Side-chain replacements in a nanobody designed against Nostoc asl1434

The starting design is a 123-residue nanobody modelled against a helical face of the UPF0437 protein asl1434 from Nostoc sp. All structures and binding effects described here are inferred by computation, and none has been measured.

Target sequence: MQVEETSIEEIQTKIKRLNSKAGQMKMDLHDLAEGLPTDYTQLMDVAAATYEIYRQLDELKQELKKLENAK

Starting nanobody: EVQLVESGGGLVQPGGSLRLSCAASGFSLRYFYMSWVRQAPGKGLEWIGRILITDDIEYNPSLKSLVTISRDNSKNTLYLQMNSLRAEDTATYYCARGDSYGSGDPLPDLAYWGQGTTVTVSS

Structure prediction before any mutation:
């Protein structure tokens, strides 16, 4: 099955954007850890948001792999 | 303590525009999916849209042309811009906090809601 190059490019663009967000989340986790015990009540919030970004990245990378394999 | 306070509602003429604000305290908006929901008098809840932690925005397709959702993380505030208002847009408008990570449901399964701000569209 042929896949439009626009779909692959759109997924690649979203992956780049999510990688940037993941970098921001890593910095938030780092800053939170450096300041503990201050704001320990945010640990679950920041961790859950970080997890979600990586979950979405993994999903997009799997979708991209499927599209590239279908060529 | 998690609090959400909506403001900016009021009386507006048909065809008019209005910007609603939702001030959040007790948590940082940027780590949560945040939603706008409305309830017209005598009707059920209607999901308007949400902003994701990625800053992507998802809209109810029937309202997409009428509304714009945004947020200002430095002010911890969510916004709803409404344009070309009609009488059927008369409702109480709520902001609501979603999960730290997304659920699939368009209507939020949300523990935290604001008290709402009322918009009346009438000549």

Numbering runs sequentially along each chain and follows no antibody scheme. In the binder's CDR1 loop, R30 forms a salt bridge with target D28, Y31 lies against target M25, D28, V46 and A49 and hydrogen-bonds to D28, F32 rests on target D45, and Y33 hydrogen-bonds to target E52 and Q56. In CDR2, binder I53 fits against target A49, E52 and I53, while T54 touches target L18 and makes a backbone hydrogen bond to target R17. Binder D55 pairs with target K21, and binder D56 with target K14 and R17. From CDR3, S100 meets target A48 and Y101 meets target E52. This design is the initial running best.

Candidate 1 carries I53F in CDR2. Should it be adopted, the target is predicted to be held more weakly. The isoleucine fits against target A49, E52 and I53, whereas the phenylalanine variant cannot be placed reliably on the target. A rigid ring may be too bulky for this spot on the helix, and the replacement is dropped.

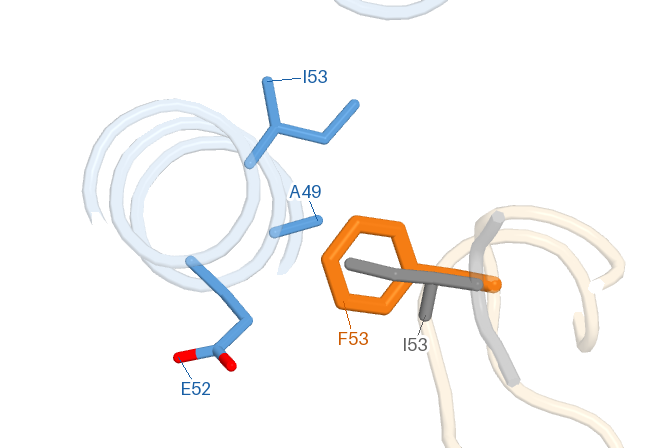
Binder I53F is shown with target A49, E52 and I53, the old side chain in gray, the new one in orange and the target's residues in blue. Each close-up shows one of several predicted models, with close polar atoms joined by dashes; the text counts only contacts that most of the models share.

In candidate 2, the D55Q variant, predicted recognition of the target is poorer than in the running best. Neutral glutamine cannot reproduce the salt bridge between this CDR2 aspartate and target K21, and no dependable binding geometry emerges. The charge pair probably helps to position the loop, and D55 stays.

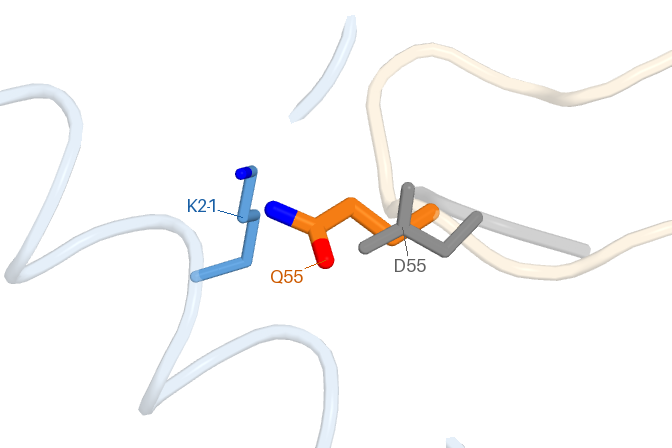
Binder D55Q is shown with target K21.

Candidate 3 introduces S100T in CDR3. Per the model, binding moves neither up nor down to any clear degree. The serine touches target A48, while the branched threonine has no lasting partner, and binder I53 gains a backbone hydrogen bond to target K21. The serine's contact appears either minor or compensated, and the running best is unchanged.

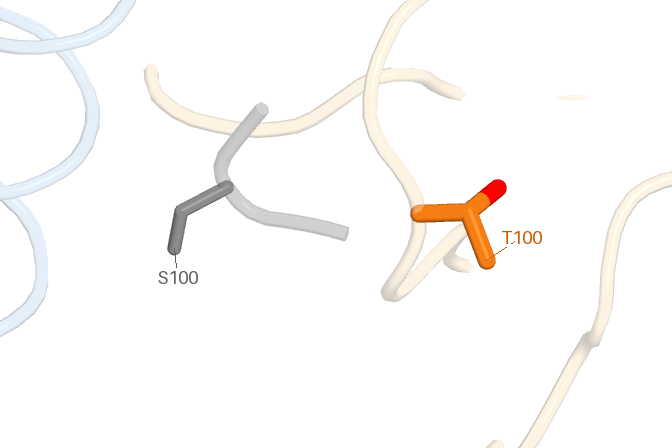
Binder S100T is shown with the old binder superimposed on the new pose and no target residue near enough to draw.

Predicted affinity following I53H, T54H and Y101K, combined in candidate 4, turns out far lower. The original residues cover target A49, E52 and I53 as well as R17 and L18, and the variant finds no convincing placement. Polar rings in CDR2 and a flexible cation in CDR3 may suit these packing sites poorly, but their effects cannot be separated. None is kept.

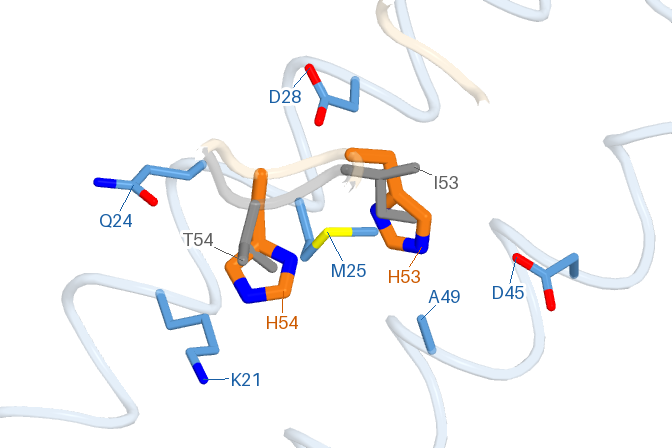
Binder T54H and I53H are shown with target K21, Q24, M25, D28, D45 and A49, the old binder superimposed on the new pose.

Should Y31K, F32R and T54W be adopted, as in candidate 5, the target is expected to be held far more weakly. The CDR1 rings that cover target M25, D28, D45, V46 and A49 become long cations, and a bulky ring replaces the threonine beside target L18. The resulting orientation is uncertain. Lost packing and crowding are both plausible causes, and the set is discarded.

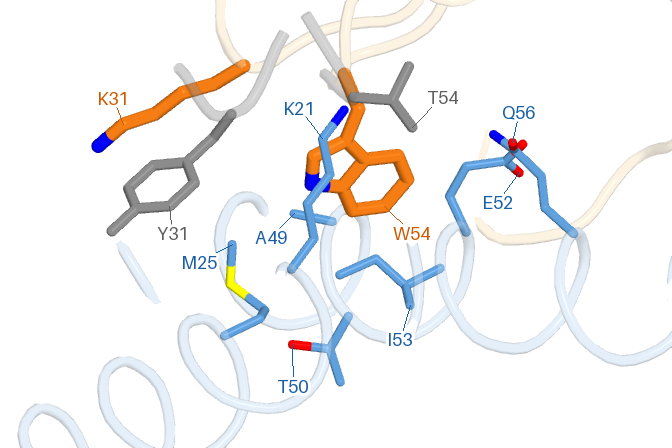
Binder T54W and Y31K are shown with target K21, M25, A49, T50, E52, I53 and Q56.

In candidate 6, the F32H variant, modelled recognition is slightly improved over the running best. Histidine keeps a CDR1 ring against target D45 and adds a hydrogen bond to it, although binder S100 loses touch with target A48. A polar ring is a reasonable partner for a carboxylate, which may explain the small gain. This candidate becomes the running best.

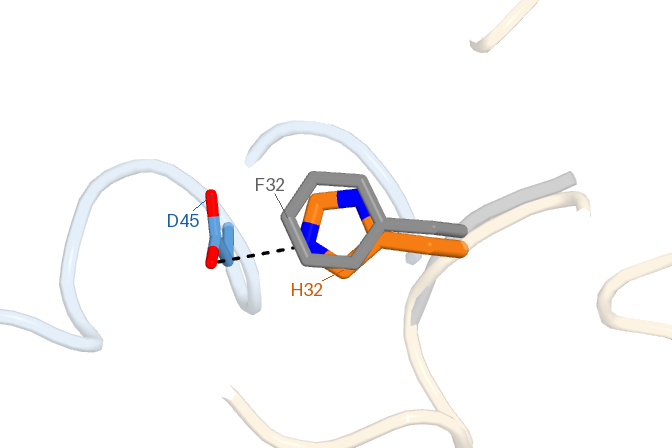
Binder F32H is shown with target D45.

Candidate 7 combines H32F with G98A and G104E in CDR3. Per the model, binding moves sharply upward. The restored phenylalanine rests on target D45 without the hydrogen bond, and neither A98 nor E104 touches the target steadily, though binder Y101 gains contact with target A49. Because only G98A and G104E distinguish this design from the start, the gain appears to come from one or both of them. The contacts explain little of it, but replacing flexible glycines may steady the loop in a useful shape. All three replacements are carried forward.

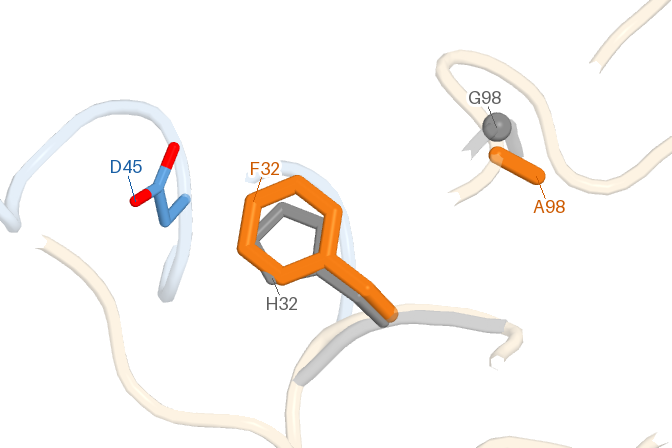
Binder H32F and G98A are shown with target D45.

Computed affinity following S28N, in candidate 8, turns out essentially unchanged. Serine and asparagine at this CDR1 position both only graze target Q42, which suggests a peripheral site. Elsewhere, binder R30 gains a hydrogen bond to target Q24 and binder T54 settles against target L18, without evident benefit. The running best stands.

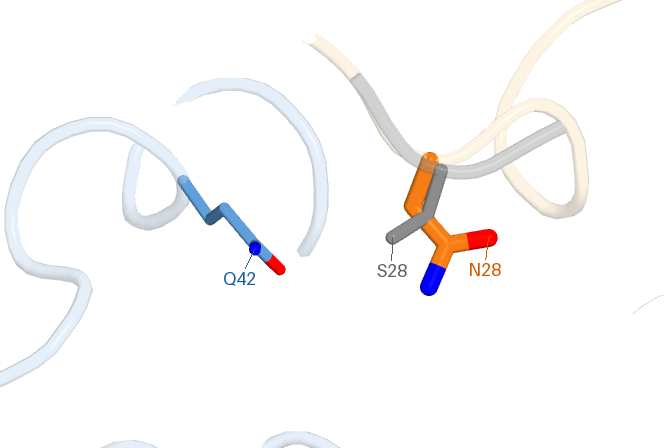
Binder S28N is shown with target Q42.

Should candidate 9's S28G and S100T be adopted, the target is predicted to be held about equally tightly. Glycine gives up the faint contact with target Q42, and binder position 100 has no steady partner before or after. Binder R30, T54 and D55 pick up contacts with target Q24, L18 and K21, respectively, but these seem to add little. Neither replacement is retained.

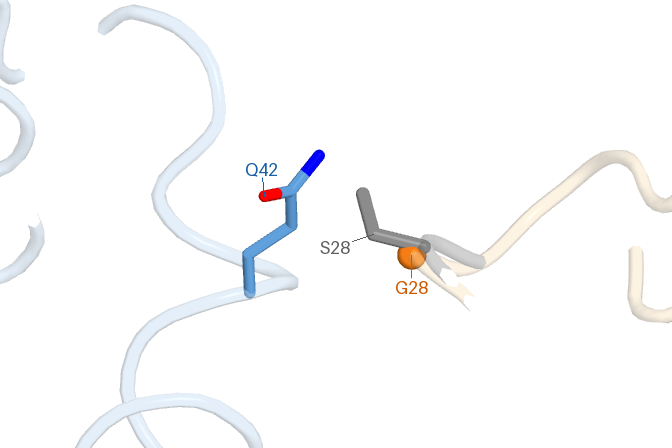
Binder S28G is shown with target Q42.

In candidate 10, the variant with F32H, P108A and D109T, predicted recognition is roughly equal to that of the running best. Histidine trades packing against target D45 for a hydrogen bond, and CDR3 positions 108 and 109 engage the target in neither form. The earlier small advantage of histidine does not recur in this combination, so the running best keeps F32 and its present CDR3.

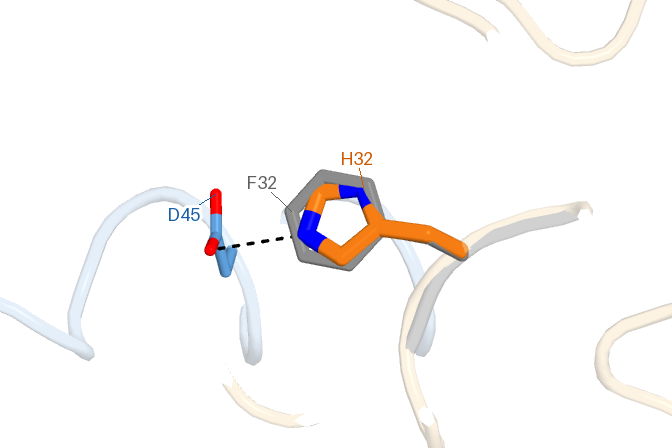
Binder F32H is shown beside target D45.

Candidate 11 brings R30Y and Y31M to CDR1. Per the model, binding moves downward. Y30 lies on target M25 and hydrogen-bonds to target D28 in place of the salt bridge. M31 reaches target D45, V46 and A49 but lacks the former tyrosine's hold on target M25 and D28. Binder Y101 also loses target A49, and framework R71 comes near the similarly charged target K21. A single ring spanning this patch may serve better than two residues sharing it, although neither replacement is tested alone. Both are dropped.

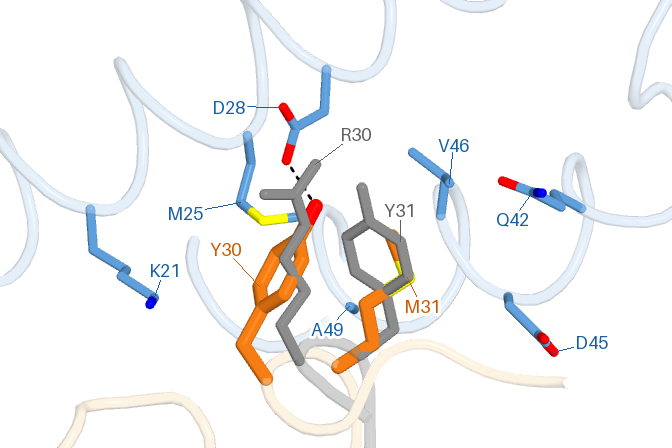
Binder Y31M and R30Y are shown with target K21, M25, D28, Q42, D45, V46 and A49.

Predicted affinity following S28G and R30Q, in candidate 12, turns out slightly higher. Neither new residue contacts the target steadily, so the light touch on target Q42 and the salt bridge to target D28 both disappear. Binder T54 gains packing with target L18, while binder R71 approaches target K21, a potentially repulsive pairing. These contacts do not readily explain the gain, but they suggest that the salt bridge is dispensable. Both replacements enter the running best.

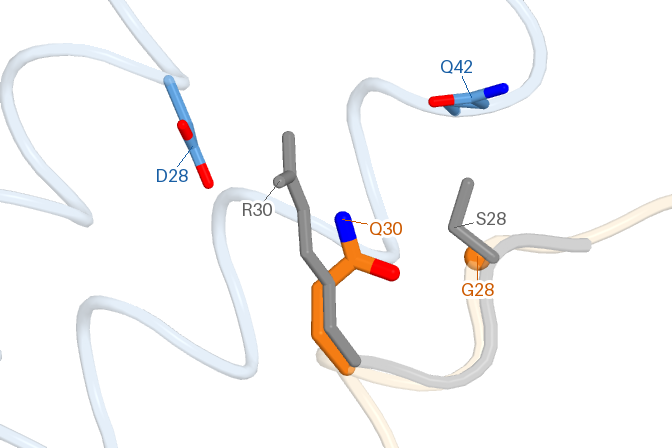
Binder R30Q and S28G are shown with target D28 and Q42.

Should G28S, A98S and A111E be adopted, as in candidate 13, the target is expected to be held about as tightly as before. S28 again brushes target Q42, and CDR3 positions 98 and 111 remain without steady partners. Binder I53 gains a backbone hydrogen bond to target K21 and binder R71 moves away from that lysine, while binder Y31 and T54 lose packing with target D28 and L18, respectively. These shifts may cancel, and the set is not kept.

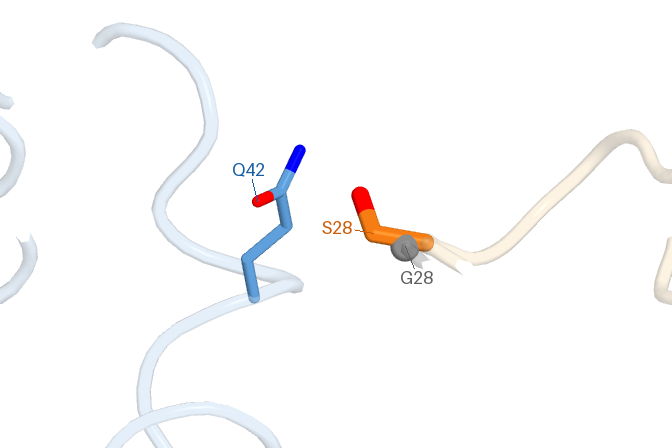
Binder G28S is shown with target Q42.

In candidate 14, the variant with F32H, L107M and P108A, modelled recognition is on a par with the running best. Histidine again exchanges packing for a hydrogen bond at target D45, and the altered CDR3 positions make no lasting contact. Binder T54 recovers its backbone hydrogen bond to target R17, and binder D56 its salt bridge to target K14. Such polar contacts may gain little over interactions with water. The running best is unchanged.

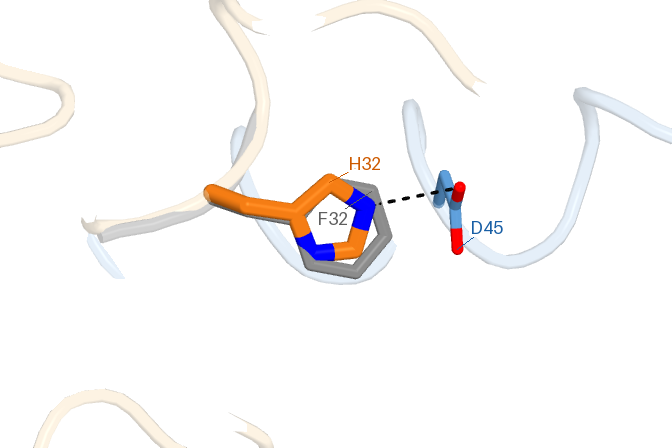
Binder F32H is shown next to target D45.

Candidate 15 pairs Q30R with Y101F. Per the model, binding moves neither appreciably up nor down. R30 restores the salt bridge to target D28, hydrogen-bonds to target Q24 and lies along target M25, again suggesting that contacts from this position count for little. F101 covers target A48, A49 and E52 just as the tyrosine does, so the ring probably matters more than its hydroxyl. Neither replacement is carried forward.

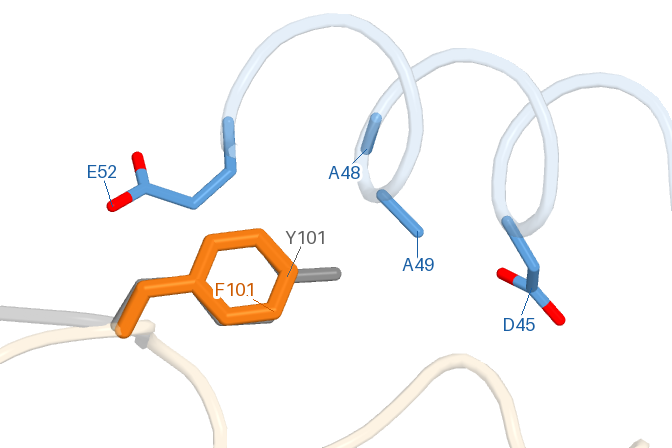
Binder Y101F is shown with target D45, A48, A49 and E52.

Computed affinity following Y31N and D55E, in candidate 16, turns out lower. The small asparagine touches target D45, V46 and A49 but no longer reaches target M25 or D28. E55 preserves the salt bridge to target K21, yet its neighbors T54 and D56 lose target L18 and R17, respectively. Loss of the ring, displacement of CDR2 by the longer acid, or both could be responsible. The pair is rejected.

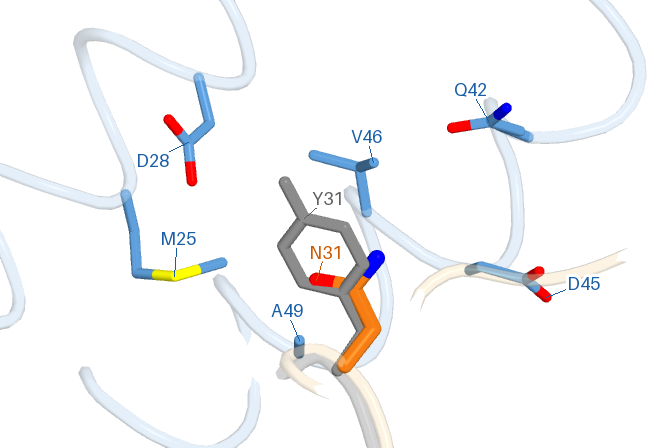
Binder Y31N is shown with target M25, D28, Q42, D45, V46 and A49.

The best design overall is candidate 12, which differs from the start by S28G, R30Q, G98A and G104E. It is predicted to bind far better than the starting design, with moderate confidence in the modelled interface.

Final nanobody: EVQLVESGGGLVQPGGSLRLSCAASGFGLQYFYMSWVRQAPGKGLEWIGRILITDDIEYNPSLKSLVTISRDNSKNTLYLQMNSLRAEDTATYYCARADSYGSEDPLPDLAYWGQGTTVTVSS

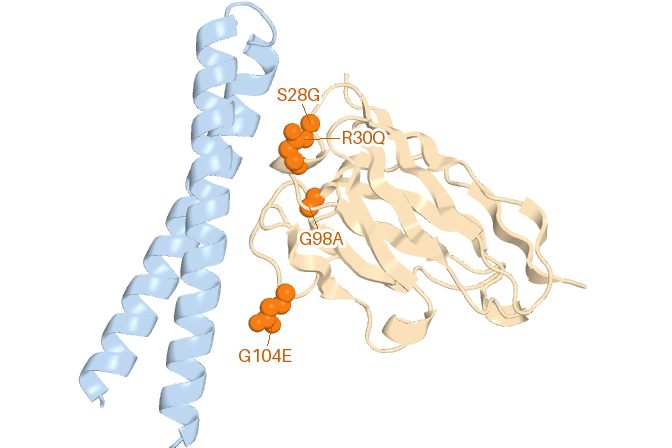
The whole final complex is shown with the target in pale blue, the binder in pale orange and the side chains that differ from the start as orange spheres.

Against this target, the predictions favor a tyrosine at binder position 31 that spans target M25, V46 and A49 and hydrogen-bonds to target D28. They also favor a branched aliphatic residue at binder position 53 and an aromatic ring at 101, both against target A49 and E52. Binder position 32 accepts phenylalanine or histidine beside target D45, and binder Y33, never varied, keeps a hydrogen bond to target Q56. On the basic side of the site, the favored design sets binder T54 against target L18 and aspartates at 55 and 56 opposite target K21 and R17, although position 56 is also untested.

The largest predicted gain comes with alanine and glutamate together replacing the CDR3 glycines at 98 and 104, outside direct contact, while binder positions 28 and 30 need not touch the target. The predictions disfavor phenylalanine at binder position 53, neutral glutamine at 55, and combinations that remove Y31 or place a ring at 54.